The target is the biotin carboxyl carrier protein of acetyl-CoA carboxylase from Clostridiaceae, possibly just one domain of it.

Target sequence: MDYKAIQELIKTLSQSNVTTLEIESDGVRIKMCKDENKRKSNNEVEFIKQDEKIENVSDDASTSIPKENEIVVDDKNIEIVKSPIVGTFYESSAPGKEPFVKVGSKVNVGDTLCIIEAMKLMNEITSEVNGEIVEILVENEDMVEYGQPIFKINTKS

Starting minibinder: GLRELIELAKIALKEIKKAENEEELEERIRIYNRLARMMMEEIDKDDVSEKELEEARKITMEINAEIARKEKEFEERRNQ

Predicted complex (target, then binder):
């Protein structure tokens, strides 16, 4: 059962994106799927890594511009709202309407943040926390996947 | 077609139920995400039968709920 299920999922994955993963979907365990071929041991990487390799940097003049100044979010109080389904993100209930929330909006538990349409059903995504929207990570009408971050909410203690 | 994808989704549900840690779950979610995108693509091509659409909704809702349950279970485990 498990083996067959994995085989079929790998086959589906191969047909959509990866080229080598679709090996004869039959009795073939694809450890060549690039994403998850952890094999049973990863210690060989440890060996090679510790071997005298210092080719990482020749000069160190590179860090003179720590310019990544966007909001370094201390994740102590940041709640990330992730999509609970695969679907299409809508920021409002209909085209032309105001978004449910914007960066800076204050939200309470139960407030609607967006709609994700999947399988011709509209699903309201509500906040599970009280807080303030600090970032919206997707744009209206974007497709989103299960688990994809959509909002960052500062819950501030 | 959508029928084949629905059957694959049923298998994906069983595999997700078997995940024992976050790493396994994340791997299975990635596979499910591709499957679900393919299902949506099939639904967008042509109006599939109402019956198939309902089956697709049902299985994807079950998968989403199971993943959420697993994520919460593992999150609680981490917090303890």
């Amino acid at each position: 059962m498990d083996y067959k299920a994995i085989q079929e999922l790998i086959k589906t994955l191969s047909q959509s994106n990866v080229t080598t993963l679709e090996i004869e979907s039959d009795g073939v365990r694809i450890k060549m799927c690039k994403d998850e071929n952890k094999r049973k041991s990863n210690n060989e990487v440890e060996f090679i890594k510790q071997d005298e390799k210092i080719e990482n940097v020749s000069d160190d003049a590179s860090t003179s511009i720590p310019k990544e100044n966007e909001i370094v979010v201390d994740d102590k109080n940041i709640e990330i709202v992730k999509s609970p389904i695969v679907g299409t993100f809508y920021e409002s209930s209909a085209p032309g309407k105001e978004p449910f929330v914007k960066v800076g909006s204050k939200v309470n538990v139960g407030d609607t943040l967006c709609i994700i349409e999947a399988m011709k059903l509209m699903n309201e995504i509500t906040s599970e926390v009280n807080g303030e929207i600090v970032e919206i990570l997707v744009e209206n009408e974007d497709m989103v996947e299960y688990g994809q971050p959509i909002f960052k909410i500062n819950t501030k203690s | 077609g959508l029928r084949e994808l629905i059957e694959l989704a049923k298998i994906a549900l069983k595999e997700i139920k078997k995940a024992e840690n976050e790493e396994e779950l994340e791997e299975r979610i990635r596979i499910y995400n591709r499957l679900a995108r393919m299902m949506m693509e099939e639904i967008d091509k042509d109006d599939v039968s109402e019956k198939e659409l309902e089956e697709a909704r049902k299985i994807t809702m079950e998968i989403n709920a199971e993943i959420a349950r697993k994520e919460k279970e593992f999150e609680e485990r981490r917090n303890q």

All structures and binding outcomes here are computed predictions, not experimental measurements.

## Variant 1

Binder Ala12 grazes target Leu9, while Asn33 lies against target Glu145 and Tyr146, hydrogen-bonding to the latter's backbone. What happens with Ala12 to Trp and Asn33 to Tyr?

Prediction: The calculation strongly disfavors the pair, finding no reliable pose. Crowding or loss of the hydrogen bond may be responsible. The starting design remains the incumbent, the best so far.

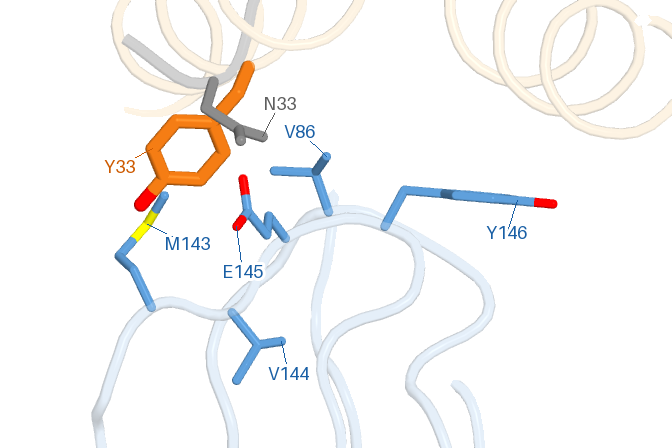
Asn33 to Tyr near target Glu145 and Tyr146, with the old side chain gray, the new orange and target residues blue. These views use one predicted model apiece and draw its polar contacts as dashes; some don't hold up in repeat predictions, and the text doesn't count them.

## Variant 2

Binder Glu24 has no steady contact, and Asn64 touches target Ile85 and Tyr146. How do Glu24 to Tyr and Asn64 to Tyr fare?

Prediction: They are expected to enhance affinity, and this becomes the incumbent. In a shifted pose, Tyr24 meets target Lys34 and Asp35, hydrogen-bonding to the Asp35 backbone. Tyr64 keeps both neighbors and adds a hydrogen bond to the target's Val86 backbone. Either tyrosine could be helping.

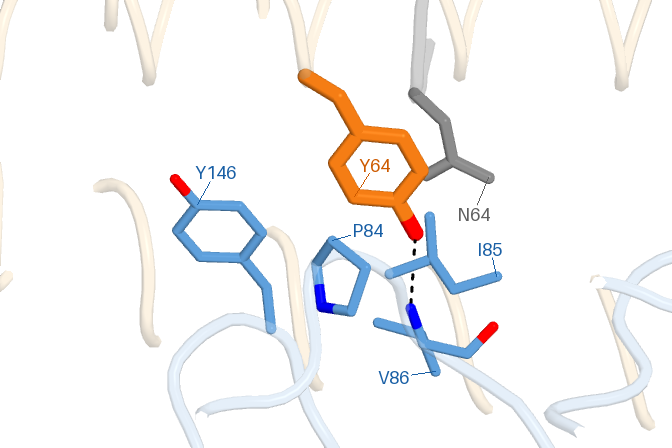
Asn64 to Tyr beside target Ile85, Val86 and Tyr146.

## Variant 3

Binder Ile67 rests on target Tyr146, while Glu73 makes no lasting contact. What follows from Ile67 to Met and Glu73 to Ile?

Prediction: This is a better predicted binder, and both mutations carry forward. Met67 stays on Tyr146, and Ile73 has no steady partner. Flexible methionine may let the helix settle, since binder Tyr64 now packs against target Val86 and binder Ala68 hydrogen-bonds to Tyr146 through its backbone.

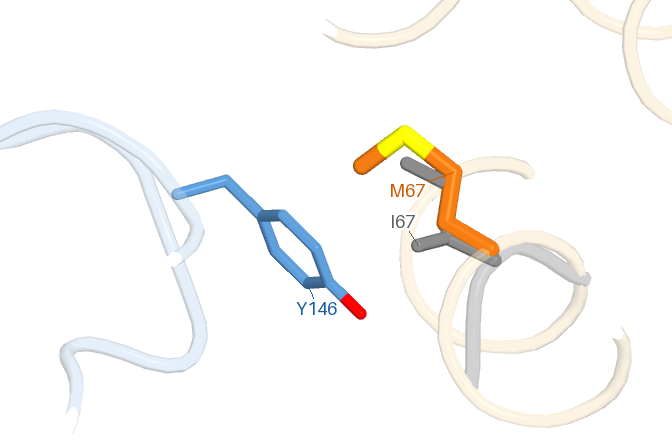
Ile67 to Met beside target Tyr146.

## Variant 4

Binder Glu42 touches target Met1 and hydrogen-bonds to its backbone; Tyr64 spans target Ile85, Val86 and Tyr146. What if Glu42 goes to Asp and Tyr64 to Gly?

Prediction: The model finds binding less likely, so the incumbent stays. Asp42 loses Met1, and Gly64 only brushes Tyr146. Glycine probably leaves the hydrophobic patch uncovered and may also loosen the helix.

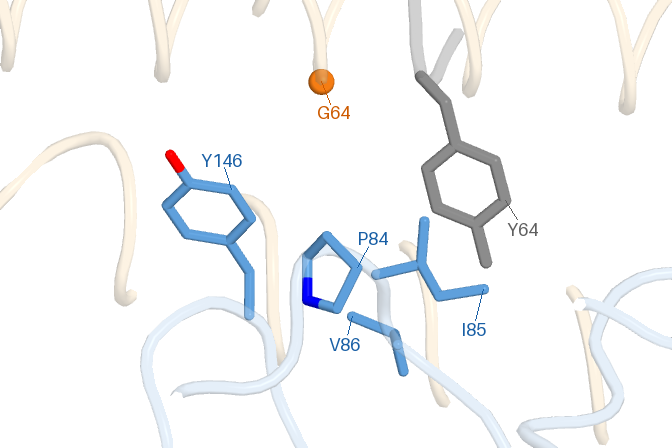
Tyr64 to Gly near target Ile85, Val86 and Tyr146.

## Variant 5

Binder Ile29 and Glu71 both contact target Tyr146, with Glu71 hydrogen-bonding to it. Where do Ile29 to Trp and Glu71 to Tyr lead?

Prediction: They are predicted to diminish binding sharply and are dropped. No dependable pose emerges. Two large rings may overcrowd Tyr146 while displacing its carboxylate partner.

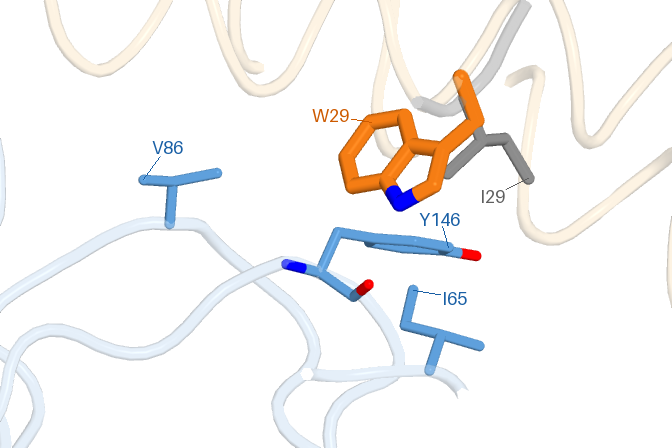
Ile29 to Trp near target Val86 and Tyr146.

## Variant 6

Binder Glu42 contacts target Met1, and Ala56 sits against target Met119. What comes of Glu42 to Val and Ala56 to Tyr?

Prediction: A far poorer predicted binder results, and it is discarded. Val42 loses Met1. Tyr56 still touches Met119, but the binder docks differently, perhaps because the ring cannot fit where alanine did.

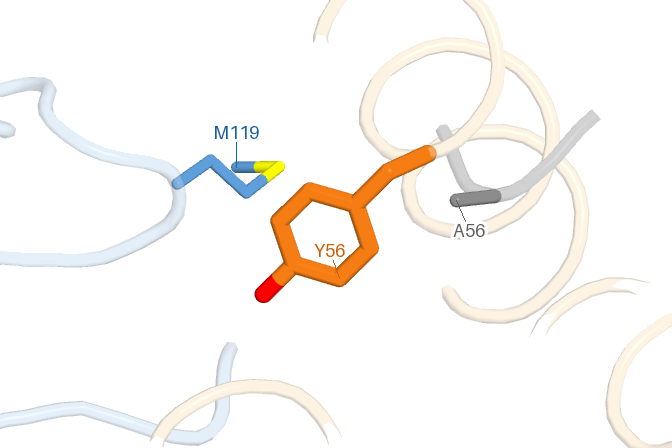
Ala56 to Tyr beside target Met119.

## Variant 7

Binder Arg28 skims target Ser16, and Ala36 lies on target Val86. How does the model treat Arg28 to Tyr with Ala36 to Ser?

Prediction: The pair is expected to reduce affinity and is not kept. Tyr28 finds target Gln7, and Ser36 remains on Val86, where a polar hydroxyl may suit the hydrocarbon surface poorly.

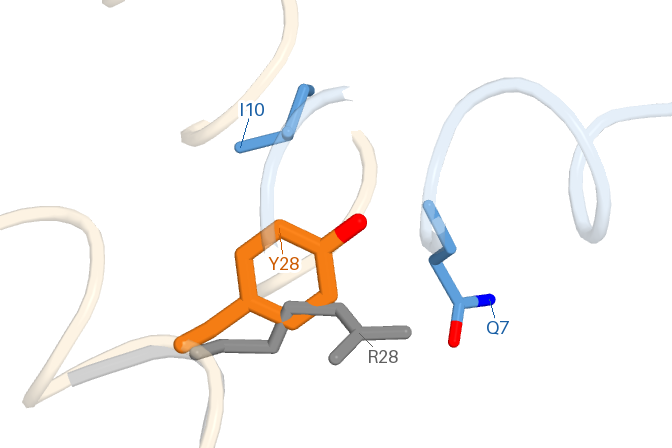
Arg28 to Tyr near target Gln7 and Ile10.

## Variant 8

Binder Arg57 lies along target Met119 and Leu121, hydrogen-bonding to the Met119 backbone; Glu71 hydrogen-bonds to target Tyr146. What about Arg57 to Met and Glu71 to Phe?

Prediction: Binding is much less likely, by the model, and the incumbent stands. No pose is convincing. Neither new side chain can replace the original hydrogen bond, which may explain the result.

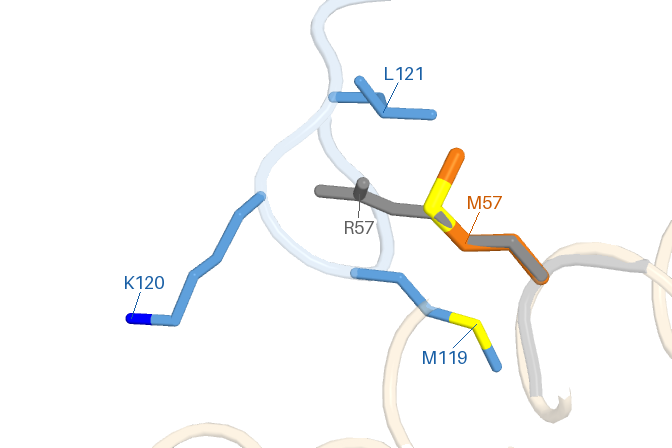
Arg57 to Met near target Met119, Lys120 and Leu121.

## Variant 9

Binder Glu42 touches target Met1, while Ile43 packs against target Met119 and Lys120. What do Glu42 to Gln and Ile43 to Glu do?

Prediction: The calculation disfavors them, and neither is retained. Gln42 loses Met1. Glu43 touches Met119 and hydrogen-bonds to its backbone but leaves Lys120, and binder Thr60 slips off Met119. The new bond may not repay the lost hydrophobic packing.

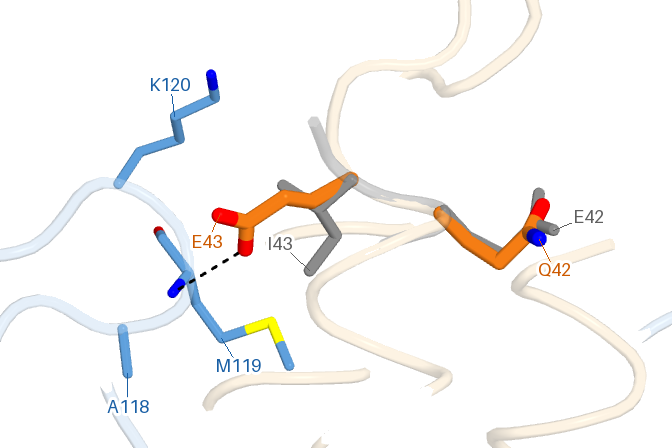
Ile43 to Glu and Glu42 to Gln, with target Ala118, Met119 and Lys120.

## Variant 10

Neither Glu15 nor Glu27 of the binder steadily touches the target. What is the effect of Glu15 to Leu and Glu27 to Asp?

Prediction: Modelled affinity is about the same, so the incumbent remains. Neither replacement gains a stable contact, which probably explains the indifference.

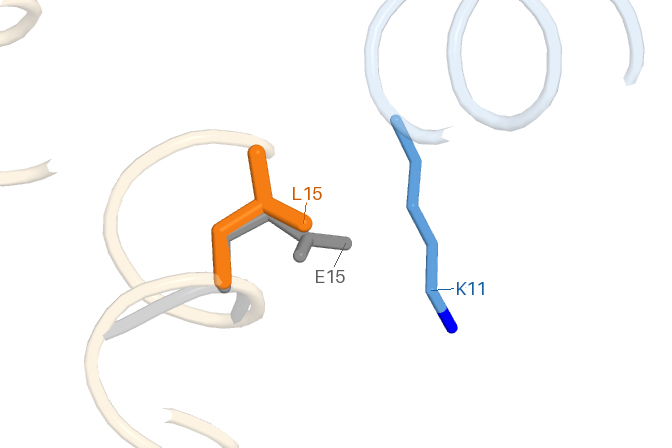
Glu15 to Leu, with target Lys11.

## Variant 11

Binder Glu23 has no regular partner, and Ala36 touches target Val86. How do Glu23 to Thr and Ala36 to Asn compare?

Prediction: This is a poorer predicted binder and is set aside. Thr23 gains no contact. Asn36 touches Val86, but binder Tyr64 no longer packs there. Together with Ser36, this suggests that larger, polar side chains fit badly here.

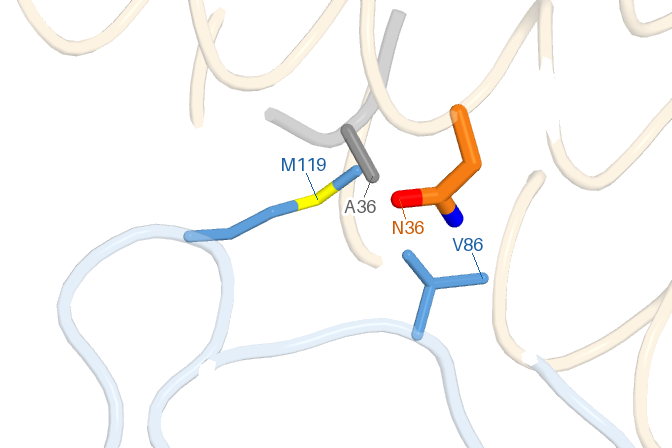
Ala36 to Asn near target Val86 and Met119.

## Variant 12

Binder Glu15 lacks a steady contact, whereas Met38 touches target Met1 and Leu9. What happens with Glu15 to Met and Met38 to Tyr?

Prediction: Expected binding hardly changes, and the incumbent stays. Neither new residue holds a contact, so Met38's grip on the target's N-terminal region appears dispensable.

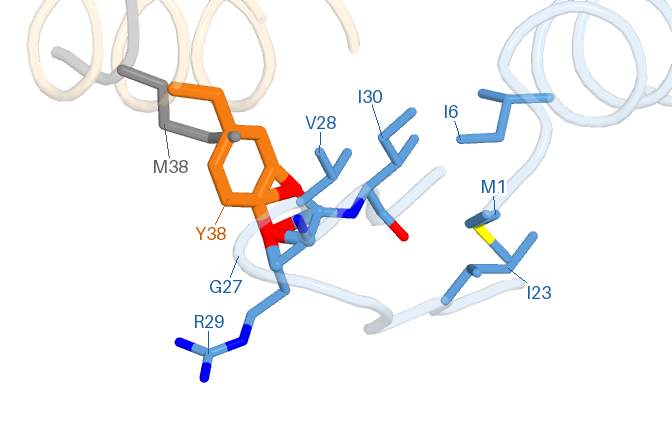
Met38 to Tyr, with target residues including Met1, Ile6 and Val28.

## Variant 13

Binder Leu35 rests on target Leu9, and Ala56 on target Met119. What results from Leu35 to Tyr and Ala56 to Arg?

Prediction: A steep drop in affinity is expected, so both are rejected. The model cannot place the binder reliably. As with Tyr56, bulk beside Met119 is a plausible cause, though Tyr35 may contribute.

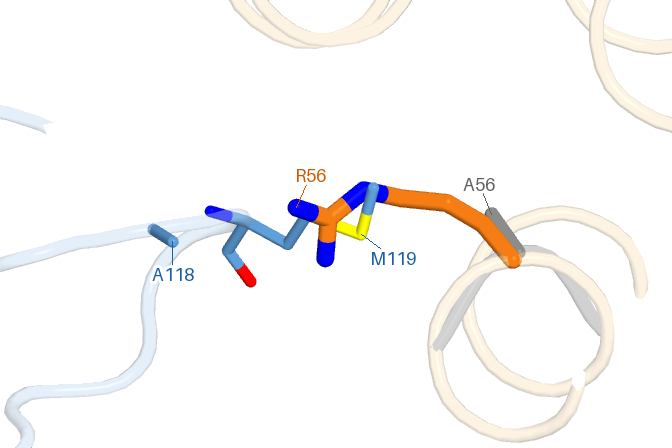
Ala56 to Arg near target Ala118 and Met119.

## Variant 14

Binder Met40 contacts target Val86, Gly87, Ala118 and Met143, while Thr60 touches target Met119. How do Met40 to Ile and Thr60 to Ala fare?

Prediction: They are predicted to boost binding, making this the new incumbent. Ile40 keeps only Val86 and Met143, and Ala60 stays on Met119. The contacts alone do not explain the gain, although alanine favors helices more than threonine does.

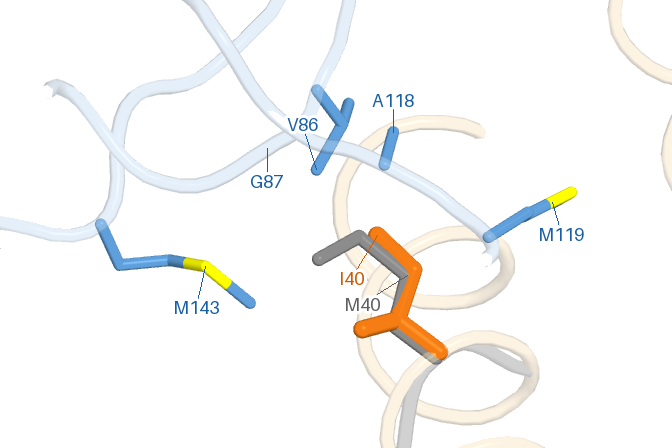
Met40 to Ile among target Val86, Gly87, Ala118, Met119 and Met143.

## Variant 15

Binder Ile43 touches target Met119 and Lys120; Tyr64 covers target Ile85, Val86 and Tyr146. What follows from Ile43 to Ala and Tyr64 to Arg?

Prediction: The calculation heavily disfavors this variant, and it is dropped. Ala43 retains only Met119, Arg64 only Ile85, and binder Asp46 loses its salt bridge to Lys120. Thinner packing at both sites is the likely cost.

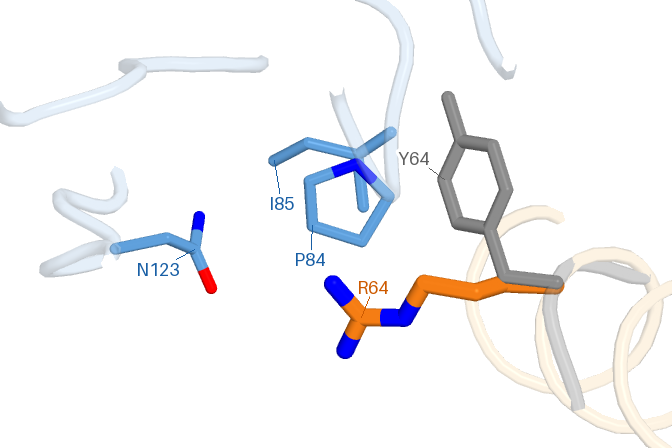
Tyr64 to Arg near target Pro84, Ile85 and Asn123.

## Variant 16

Binder Tyr64 packs against target Ile85, Val86 and Tyr146 and hydrogen-bonds to the Val86 backbone; Met67 also touches Tyr146. What if Tyr64 returns to Asn and Met67 to Ile?

Prediction: The reversal is much less likely to bind, by the model, and is not adopted. Ile67 still meets Tyr146, but Asn64 only grazes it and target Pro84 and Ile85. A new salt bridge from binder Arg37 to target Glu145 apparently cannot make up for the lost packing and hydrogen bond.

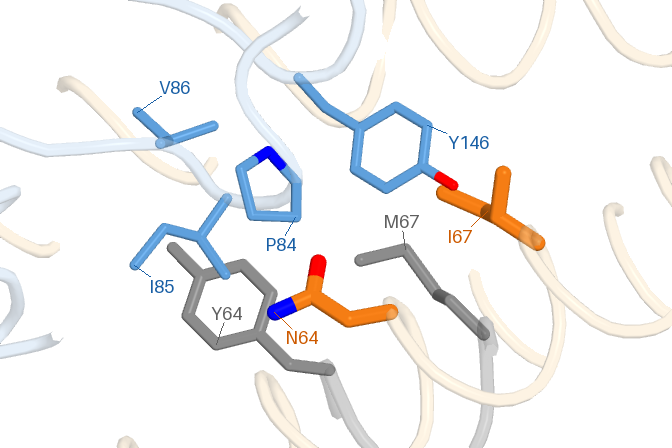
Tyr64 to Asn and Met67 to Ile, with target Pro84, Ile85, Val86 and Tyr146.

## Variant 17

Binder Leu8 and Glu23 have no steady contacts in the incumbent. What do Leu8 to Val and Glu23 to Gln bring?

Prediction: Computed affinity is essentially unchanged, and the incumbent holds. Both positions stay without partners. Binder Arg37 gains a salt bridge to target Glu145, with no evident benefit.

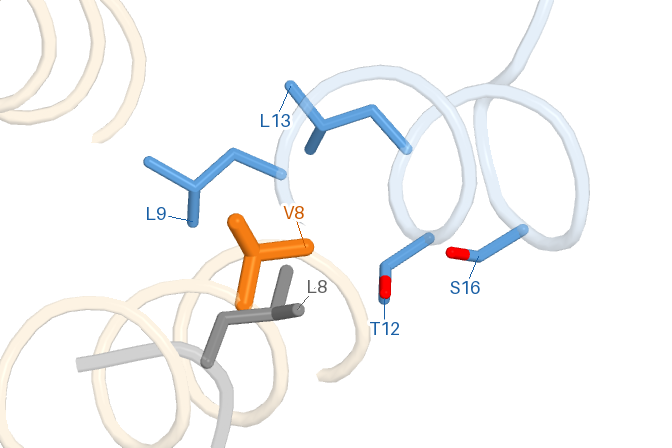
Leu8 to Val, with target Leu9, Thr12, Leu13 and Ser16.

## What the target wants

The best design is variant 14, carrying Tyr24, Ile40, Ala60, Tyr64, Met67 and Ile73. It is a far better predicted binder than the start, with a confidently modelled interface.

Final sequence: GLRELIELAKIALKEIKKAENEEYLEERIRIYNRLARMMIEEIDKDDVSEKELEEARKIAMEIYAEMARKEKIFEERRNQ

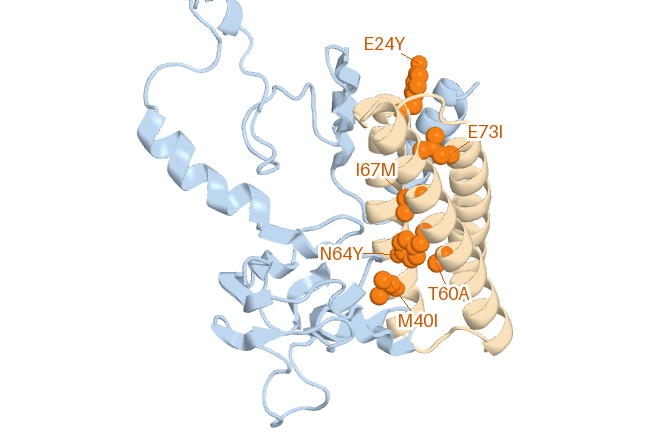
The final complex, with the target pale blue, the binder pale orange and side chains changed from the start as orange spheres.

The predictions favor a binder whose second and third helices cover target Val86, Met119 and Tyr146, though paired mutations leave individual credit uncertain. At Val86, they favor small, nonpolar Ala36, hydrophobic Ile40 and especially Tyr64, which combines broad packing with a hydrogen bond to the target backbone. Around Met119, they favor hydrophobic Ile43, alanines at 56 and 60, and hydrogen-bonding Arg57, with Asp46 pairing with nearby target Lys120. Around Tyr146, they favor packing from Ile29 and Met67 and hydrogen bonds from Asn33 and Glu71.

The calculations discourage bulk at binder position 56, polar residues at 36, shrinking or charging 43, replacing Tyr64, and adding aromatic rings at 29, 33 or 71.